# Nanobody replacements against a Brachyspira DUF4325 domain-containing protein

Target sequence: MKLVKKYIVLYKDFSPSPFGRYRTDSDVSGEVFREDCLIPSLNKYDKITINLDKLDGIGPSFWDEAFAGLIIHKNYTLDEINKKIQFECSDDKFLIKYIKSFMEKASNLVKK

Starting nanobody, numbered sequentially along the chain: EVQLVESGGGLVQAGGSLRLSCVASGILIGNHILAWYRQPPGNERDWVATIVGRSTNYADSVKGRFTVSRDNAKNTLYLQMNSLEPEDTATYYCWDNRNDIWGQGTLVTVSS

Predicted complex (target, then binder):
Amino acid sequence: MKLVKKYIVLYKDFSPSPFGRYRTDSDVSGEVFREDCLIPSLNKYDKITINLDKLDGIGPSFWDEAFAGLIIHKNYTLDEINKKIQFECSDDKFLIKYIKSFMEKASNLVKK
Amino acid sequence: EVQLVESGGGLVQAGGSLRLSCVASGILIGNHILAWYRQPPGNERDWVATIVGRSTNYADSVKGRFTVSRDNAKNTLYLQMNSLEPEDTATYYCWDNRNDIWGQGTLVTVSS
Repeated sequence: MKLVKKYIVLYKDFSPSPFGRYRTDSDVSGEVFREDCLIPSLNKYDKITINLDKLDGIGPSFWDEAFAGLIIHKNYTLDEINKKIQFECSDDKFLIKYIKSFMEKASNLVKK
Repeated sequence: EVQLVESGGGLVQAGGSLRLSCVASGILIGNHILAWYRQPPGNERDWVATIVGRSTNYADSVKGRFTVSRDNAKNTLYLQMNSLEPEDTATYYCWDNRNDIWGQGTLVTVSS
């Protein structure tokens, strides 16, 4: 069964302080978010909106593993991700660009 | 079929305690991201608590009073509610992020 949209508030629906890269680093790591939230959601919905409000000081390893990991480990293309995932953030105008930079780097690496 | 069934709601005096249960059937809740939400009469559904692995997170209005936990052997999510206030009156729902399913809800009424 394929549904149209899912809305995820990272602060509420996952963690206010996501941390680390792998499951062995923390229960709220990038690998955990990718595998246990993103992938199931991408399999079930055409489009996912991820709200990033209220997050502060989240390290690069989390963002890289969660989102760039879709490209590196799960065979998504950047174009597929851009069609299926929309980011919202009202309190940090640079965060979305920061996250997208990890995915752009990963996309360039796998094209080689 | 996959179902979540809440129980444990009822009428309680302010300052009292209740423990809610959410029993899953048709799935094992293992490593699922799980949450409690509540809907006060005449209002929208509000977030209460989320559990990811052993990591827990709470809405500000319930921090220090409510505790979310799970027992994977019983396939059950719990919400321990202490120091209840009339403002906690609501129908409480459990939510499984992975399957994006909700229970039918259990009513909690807190009298002054």

All structures and outcomes here are computed predictions, not experimental measurements.

## Mutant 1

With Gly53Leu and Asn99Met, the modelled complex stays about as stable as before. In the binder's CDR2, Gly53 only grazes target Asp27, while leucine rests against Asp27 and Val32 without evident benefit. In CDR3, residue 99 keeps its backbone hydrogen bond to target Lys44. The starting design remains the baseline.

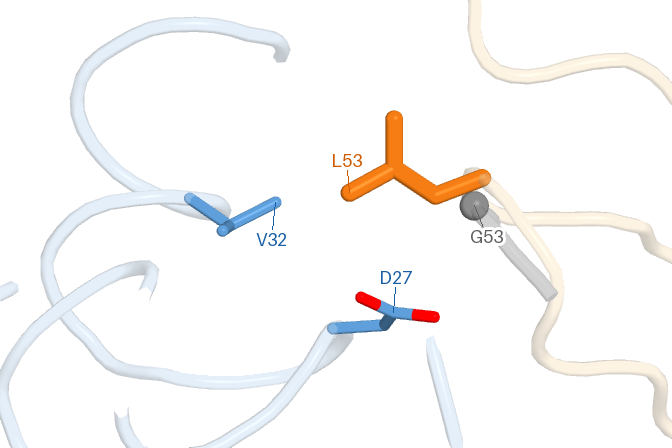
Gly53Leu beside Asp27 and Val32, with the old side chain gray, the new one orange and target residues blue. These views use one predicted model apiece and draw its polar contacts as dashes; the text counts only contacts that most of the models share.

## Mutant 2

In the Asn99Asp variant, predicted binding is stronger than in the baseline. The backbone hydrogen bond to target Lys44 is unchanged and does not explain the gain, though a negative charge near that lysine may help. This mutant becomes the baseline.

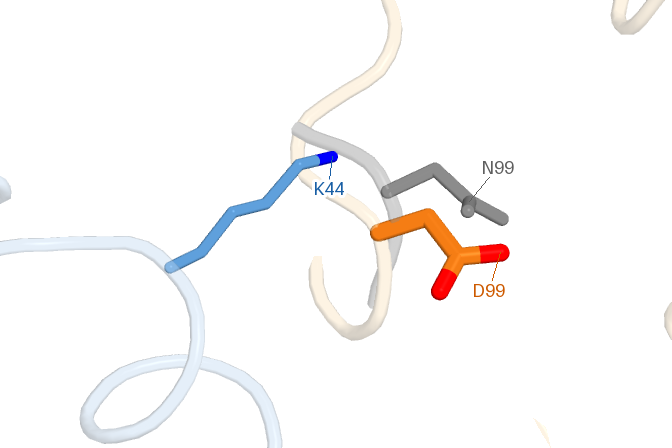
Asn99Asp beside target Lys44.

## Mutant 3

Consider Arg98Gly and Asp100Gly, which together greatly worsen predicted binding. In the baseline's CDR3, Arg98 forms a salt bridge with target Asp36 and lies against Pro40, while Asp100 touches target Lys6 and hydrogen-bonds to Tyr45. Glycines remove both side chains and probably loosen the loop. The mutant cannot be placed reliably on the target and is dropped.

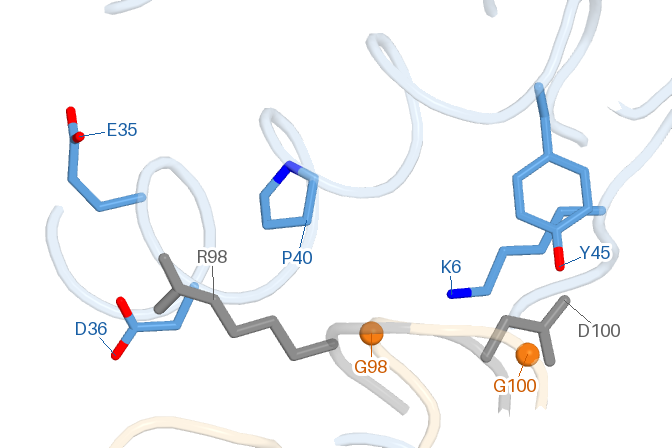
Arg98Gly and Asp100Gly near target Lys6, Asp36, Pro40 and Tyr45.

## Mutant 4

Thr50Ser and Asn57Asp leave the nanobody a far weaker predicted binder, with no dependable binding position. In CDR2, Thr50 and Asn57 hydrogen-bond to the backbone of target Lys12 and Tyr11, respectively. Serine keeps the hydroxyl but loses a methyl group, and aspartate cannot donate a hydrogen bond as asparagine does. Either could matter, and neither is kept.

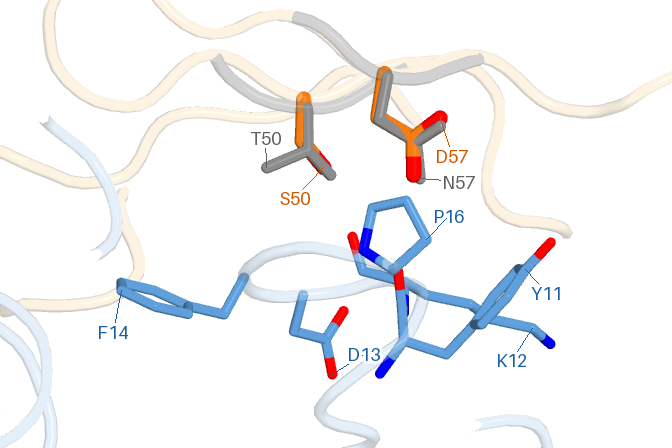
Thr50Ser and Asn57Asp, overlaid on the baseline pose, near target Tyr11, Lys12 and Pro16.

## Mutant 5

With Arg54Lys, the computed complex holds about as well as before. This CDR2 residue hydrogen-bonds to target Asp27 through its own backbone, which lysine does equally well. The baseline keeps arginine.

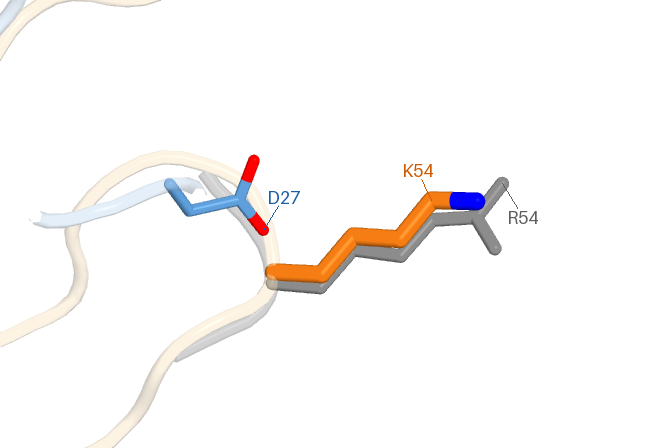
Arg54Lys beside target Asp27.

## Mutant 6

In the Arg54Asn variant, binding is predicted to be about as strong as in the baseline. The backbone bond to target Asp27 survives again, suggesting that position 54 needs neither a long side chain nor a positive charge. Arg54 stays.

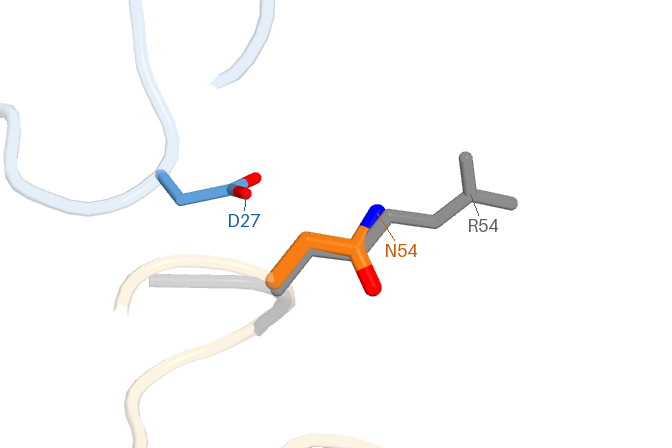
Arg54Asn beside target Asp27.

## Mutant 7

Consider Asn31Gln and Thr50Gly, a pair that sharply worsens modelled binding and leaves the pose uncertain. Asn31, in CDR1, only brushes target Asp36, whereas Thr50 bonds to the target's Lys12 backbone. Losing the threonine hydroxyl is the likelier cause, though it is not tested alone. Both replacements are discarded.

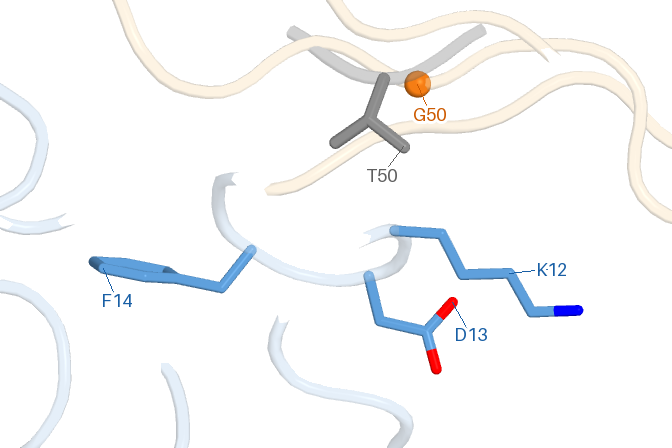
Thr50Gly near target Lys12, Asp13 and Phe14.

## Mutant 8

Arg54Glu and Arg98Asp make the nanobody a much weaker binder in the prediction, and no convincing complex emerges. Arg54 sits by target Asp27, and Arg98 pairs with target Asp36. Reversing both charges would set acid against acid at each site, so repulsion is a plausible cause. The baseline stands.

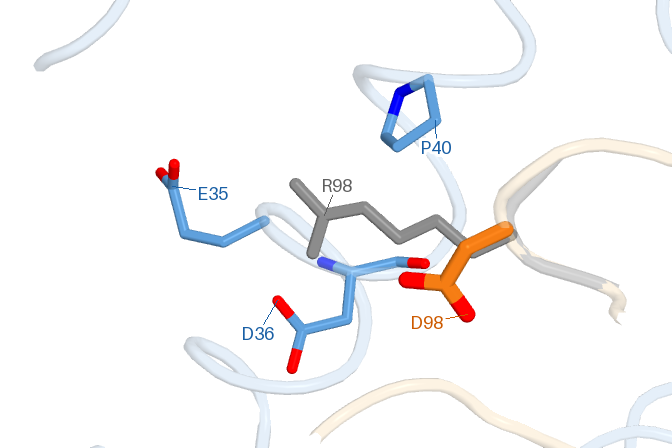
Arg98Asp, overlaid on the baseline pose, near target Glu35, Asp36 and Pro40.

## Mutant 9

Owing to Gly53Lys and Asn57Leu, the modelled complex weakens greatly and loses its defined arrangement. Lysine adds bulk and charge where glycine skims target Asp27. Leucine replaces an amide that bonds to the target's Tyr11 backbone and lies against Pro16, and it may fit that spot poorly. The effects cannot be separated, and the pair is dropped.

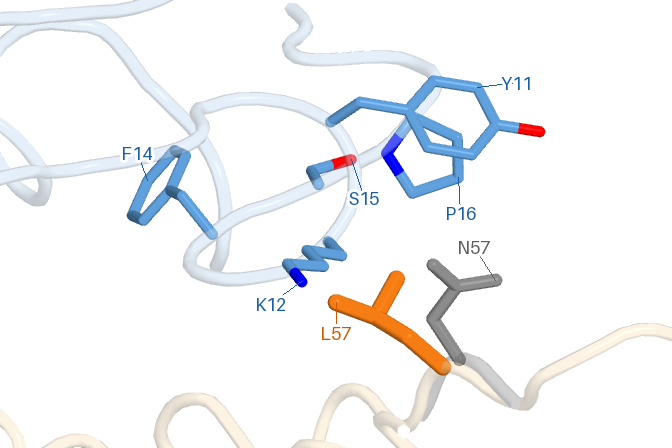
Asn57Leu near target Tyr11, Lys12 and Pro16.

## Mutant 10

In the Thr50Val and Val52Asn variant, predicted binding falls far below the baseline, with no trustworthy pose. Valine matches the shape of Thr50 but lacks a hydroxyl for the target's Lys12 backbone. Asparagine puts a polar group where CDR2's Val52 meets the hydrophobic target residues Phe14 and Val28. Both look like mismatches, and neither is retained.

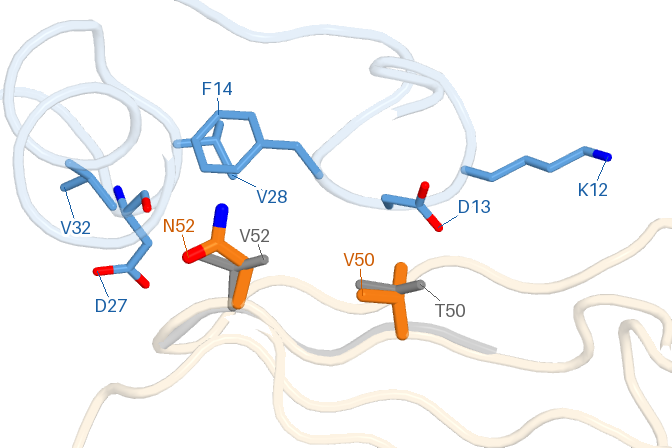
Thr50Val and Val52Asn, overlaid on the baseline pose, near target Lys12, Phe14 and Val28.

## Mutant 11

Consider Arg98Gln, which worsens predicted binding. Glutamine still touches target Pro40, and it packs against Asp36, hydrogen-bonds to that residue's backbone and reaches Lys44 through its own backbone. The salt bridge to Asp36 is gone, however, and these neutral contacts apparently do not compensate. Arg98 stays.

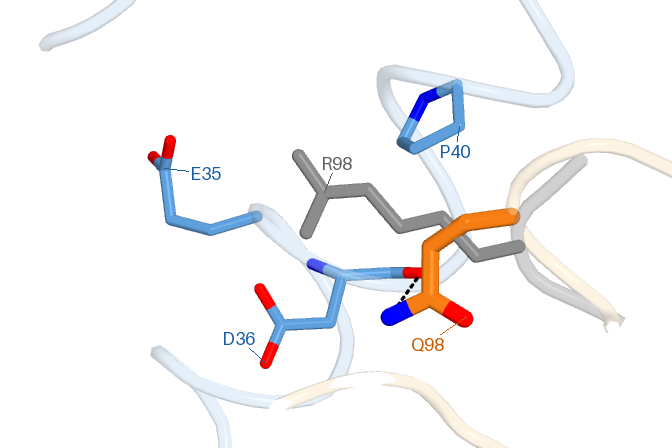
Arg98Gln near target Glu35, Asp36 and Pro40.

## Mutant 12

Gly53Ser and Asp100Ser leave a far weaker predicted binder. Ser53 settles against target Asp27, while Ser100 keeps the hydrogen bond to target Tyr45 but loses contact with Lys6. Elsewhere, binder Arg54 trades its backbone bond to Asp27 for a salt bridge, and binder Trp95 leaves target Asp13. Position 53 tolerated leucine earlier, so the missing acid at 100 is suspect, though unproven. The baseline is unchanged.

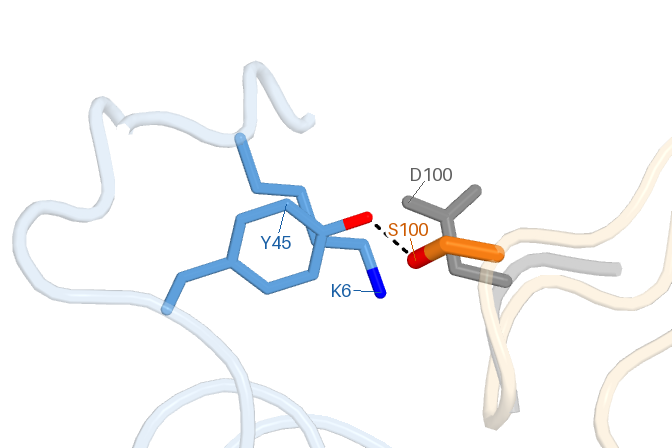
Asp100Ser near target Lys6 and Tyr45.

## Mutant 13

Owing to Asn31Ile and Thr50Pro, the computed complex weakens severely and its geometry becomes uncertain. Isoleucine replaces a marginal contact with target Asp36. Proline removes the hydroxyl available to the target's Lys12 backbone and may distort the binder's strand. As with the earlier Thr50 mutants, the second replacement clouds the cause. Neither is kept.

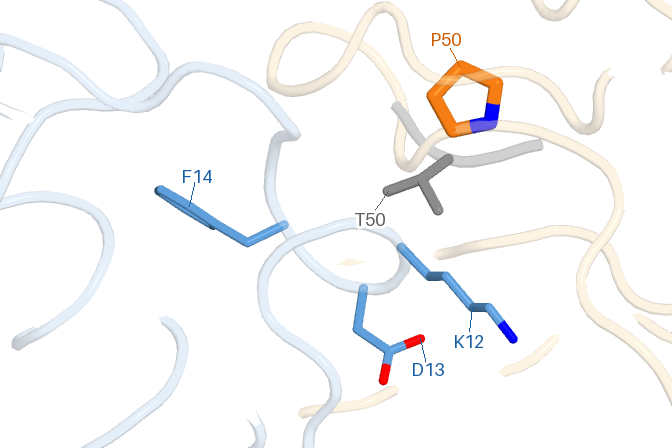
Thr50Pro, overlaid on the baseline pose, near target Lys12, Asp13 and Phe14.

## Mutant 14

In the Asn31Arg and Asn57Ser variant, the predicted bond with the target is stronger than in the baseline. Arg31 lies against target Arg23 despite their like charges. Ser57 keeps the contact with target Pro16 but gives up the Tyr11 hydrogen bond, which thus appears dispensable. Binder Thr50 gains contact with target Phe14, and binder Arg54 gains a salt bridge to Asp27. These indirect changes may explain the gain, which cannot be assigned to either replacement. Both enter the baseline.

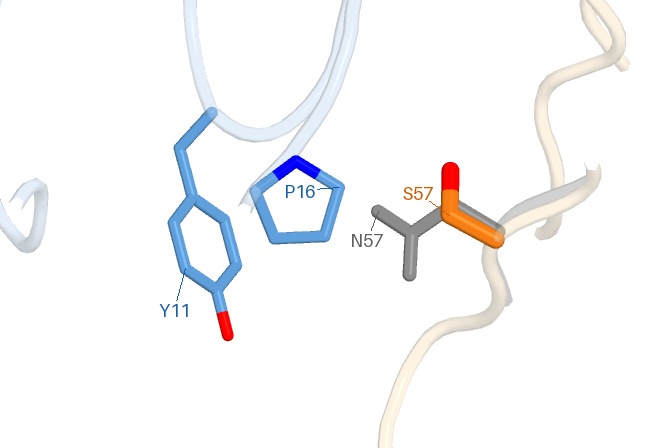
Asn57Ser near target Tyr11 and Pro16.

## Mutant 15

Consider Ile33Phe and Asp99Phe, which greatly worsen computed binding and give no reliable placement. CDR1's Ile33 nestles against target Phe14, Asp36 and Cys37, where a ring may be too bulky. Phenylalanine at 99 also removes the favored acid near target Lys44. The pair is discarded.

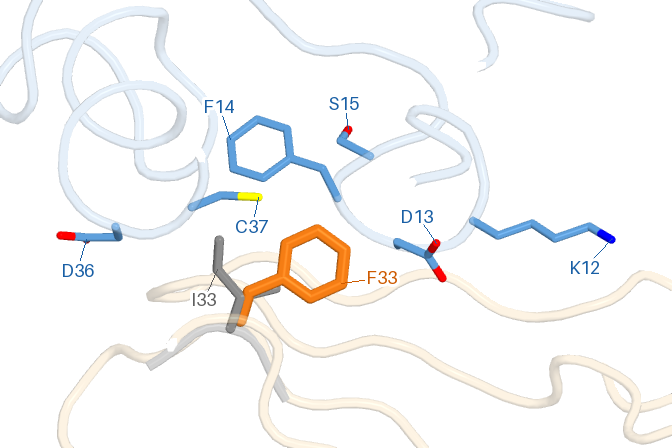
Ile33Phe, overlaid on the baseline pose, near target Phe14, Asp36 and Cys37.

## Mutant 16

Leu28Asn and Trp95Lys leave the nanobody a stronger predicted binder. CDR1 position 28 has no lasting target contact before or after. In CDR3, Trp95 rests on target Asp13, but lysine finds no stable partner. Binder Asp100 gains a salt bridge to target Lys6, while binder Ile33, Thr50 and Asn97 each lose a contact, with target Asp36, Phe14 and Lys6 respectively. The new bridge may help, but the contacts do not clearly explain the gain. Both replacements join the baseline.

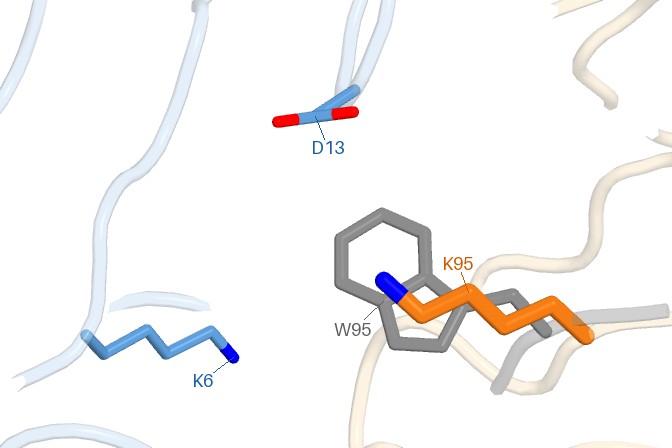
Trp95Lys near target Lys6 and Asp13.

## Mutant 17

Owing to Val52Arg and Ser57Val, the modelled complex weakens drastically, with no settled pose. Arginine brings a long, charged side chain to the hydrophobic patch of target Phe14 and Val28. Valine replaces the small, polar serine beside target Pro16. Either may disrupt the fit, and the baseline stands.

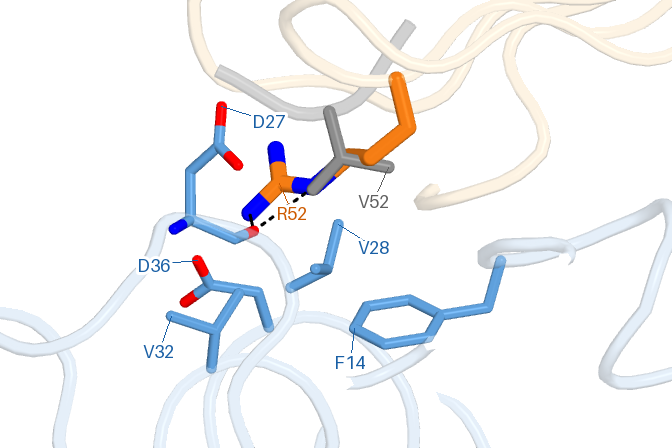
Val52Arg near target Phe14, Asp27 and Val28.

## Mutant 18

In the Ile33Lys and Arg54His variant, predicted binding is far weaker than in the baseline, and the pose is unresolved. Lysine puts a charge where isoleucine meets target Phe14 and Cys37. Position 54 bonds to target Asp27 through its backbone and accepted lysine and asparagine, so Ile33Lys seems the likelier cause. Neither replacement is kept.

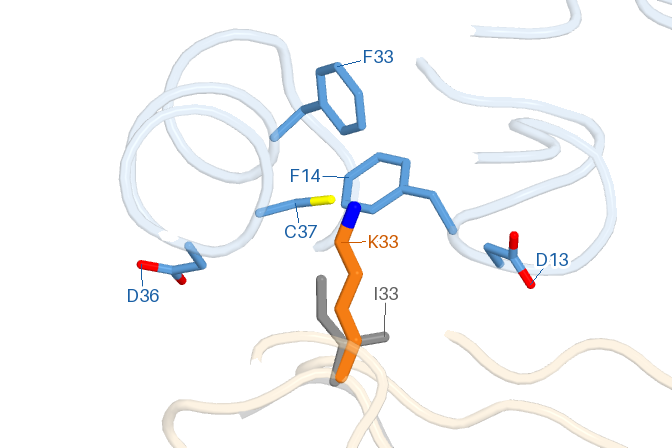
Ile33Lys, overlaid on the baseline pose, near target Phe14, Asp36 and Cys37.

## The final design

Mutant 16 is the best overall, carrying Leu28Asn, Asn31Arg, Asn57Ser, Trp95Lys and Asn99Asp. It is predicted to bind far better than the starting nanobody, with a confidently modelled interface.

Final sequence: EVQLVESGGGLVQAGGSLRLSCVASGINIGRHILAWYRQPPGNERDWVATIVGRSTSYADSVKGRFTVSRDNAKNTLYLQMNSLEPEDTATYYCKDNRDDIWGQGTLVTVSS

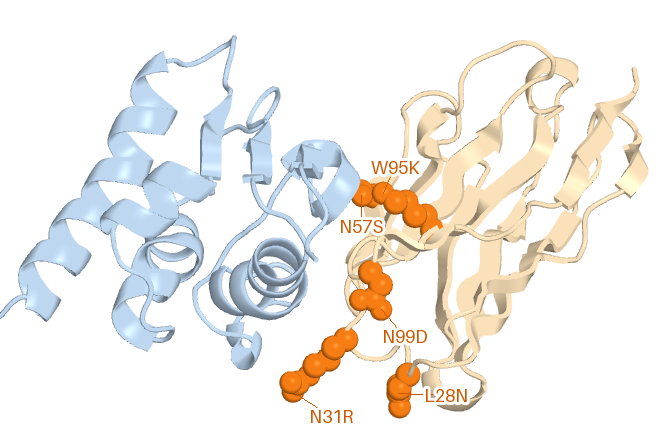
The final complex, with the target pale blue, the binder pale orange and side chains that differ from the start as orange spheres.

## What the target wants

The predictions favor complementary charges in CDR3: Arg98 for target Asp36, Asp99 near target Lys44, and Asp100 for target Lys6 and Tyr45. Single replacements support the first two directly.

They also favor compact hydrophobic side chains around target Phe14, with Ile33 reaching Cys37 and Val52 reaching Val28, and threonine at 50 to bond with the target's Lys12 backbone. This evidence comes from paired replacements and is less certain. Framework Tyr37 and Trp47, never varied, hydrogen-bond to target Asp13 and the Lys12 backbone, and binder Asn97 bonds to target Lys6 and Asp13.

Position 54 accepts arginine, lysine or asparagine. Arg31 with Ser57, and Asn28 with Lys95, are favored as pairs. The predictions argue against removing or reversing the charge at 98, losing the acid at 100, replacing Thr50, and putting bulky, polar or charged residues at 33 and 52.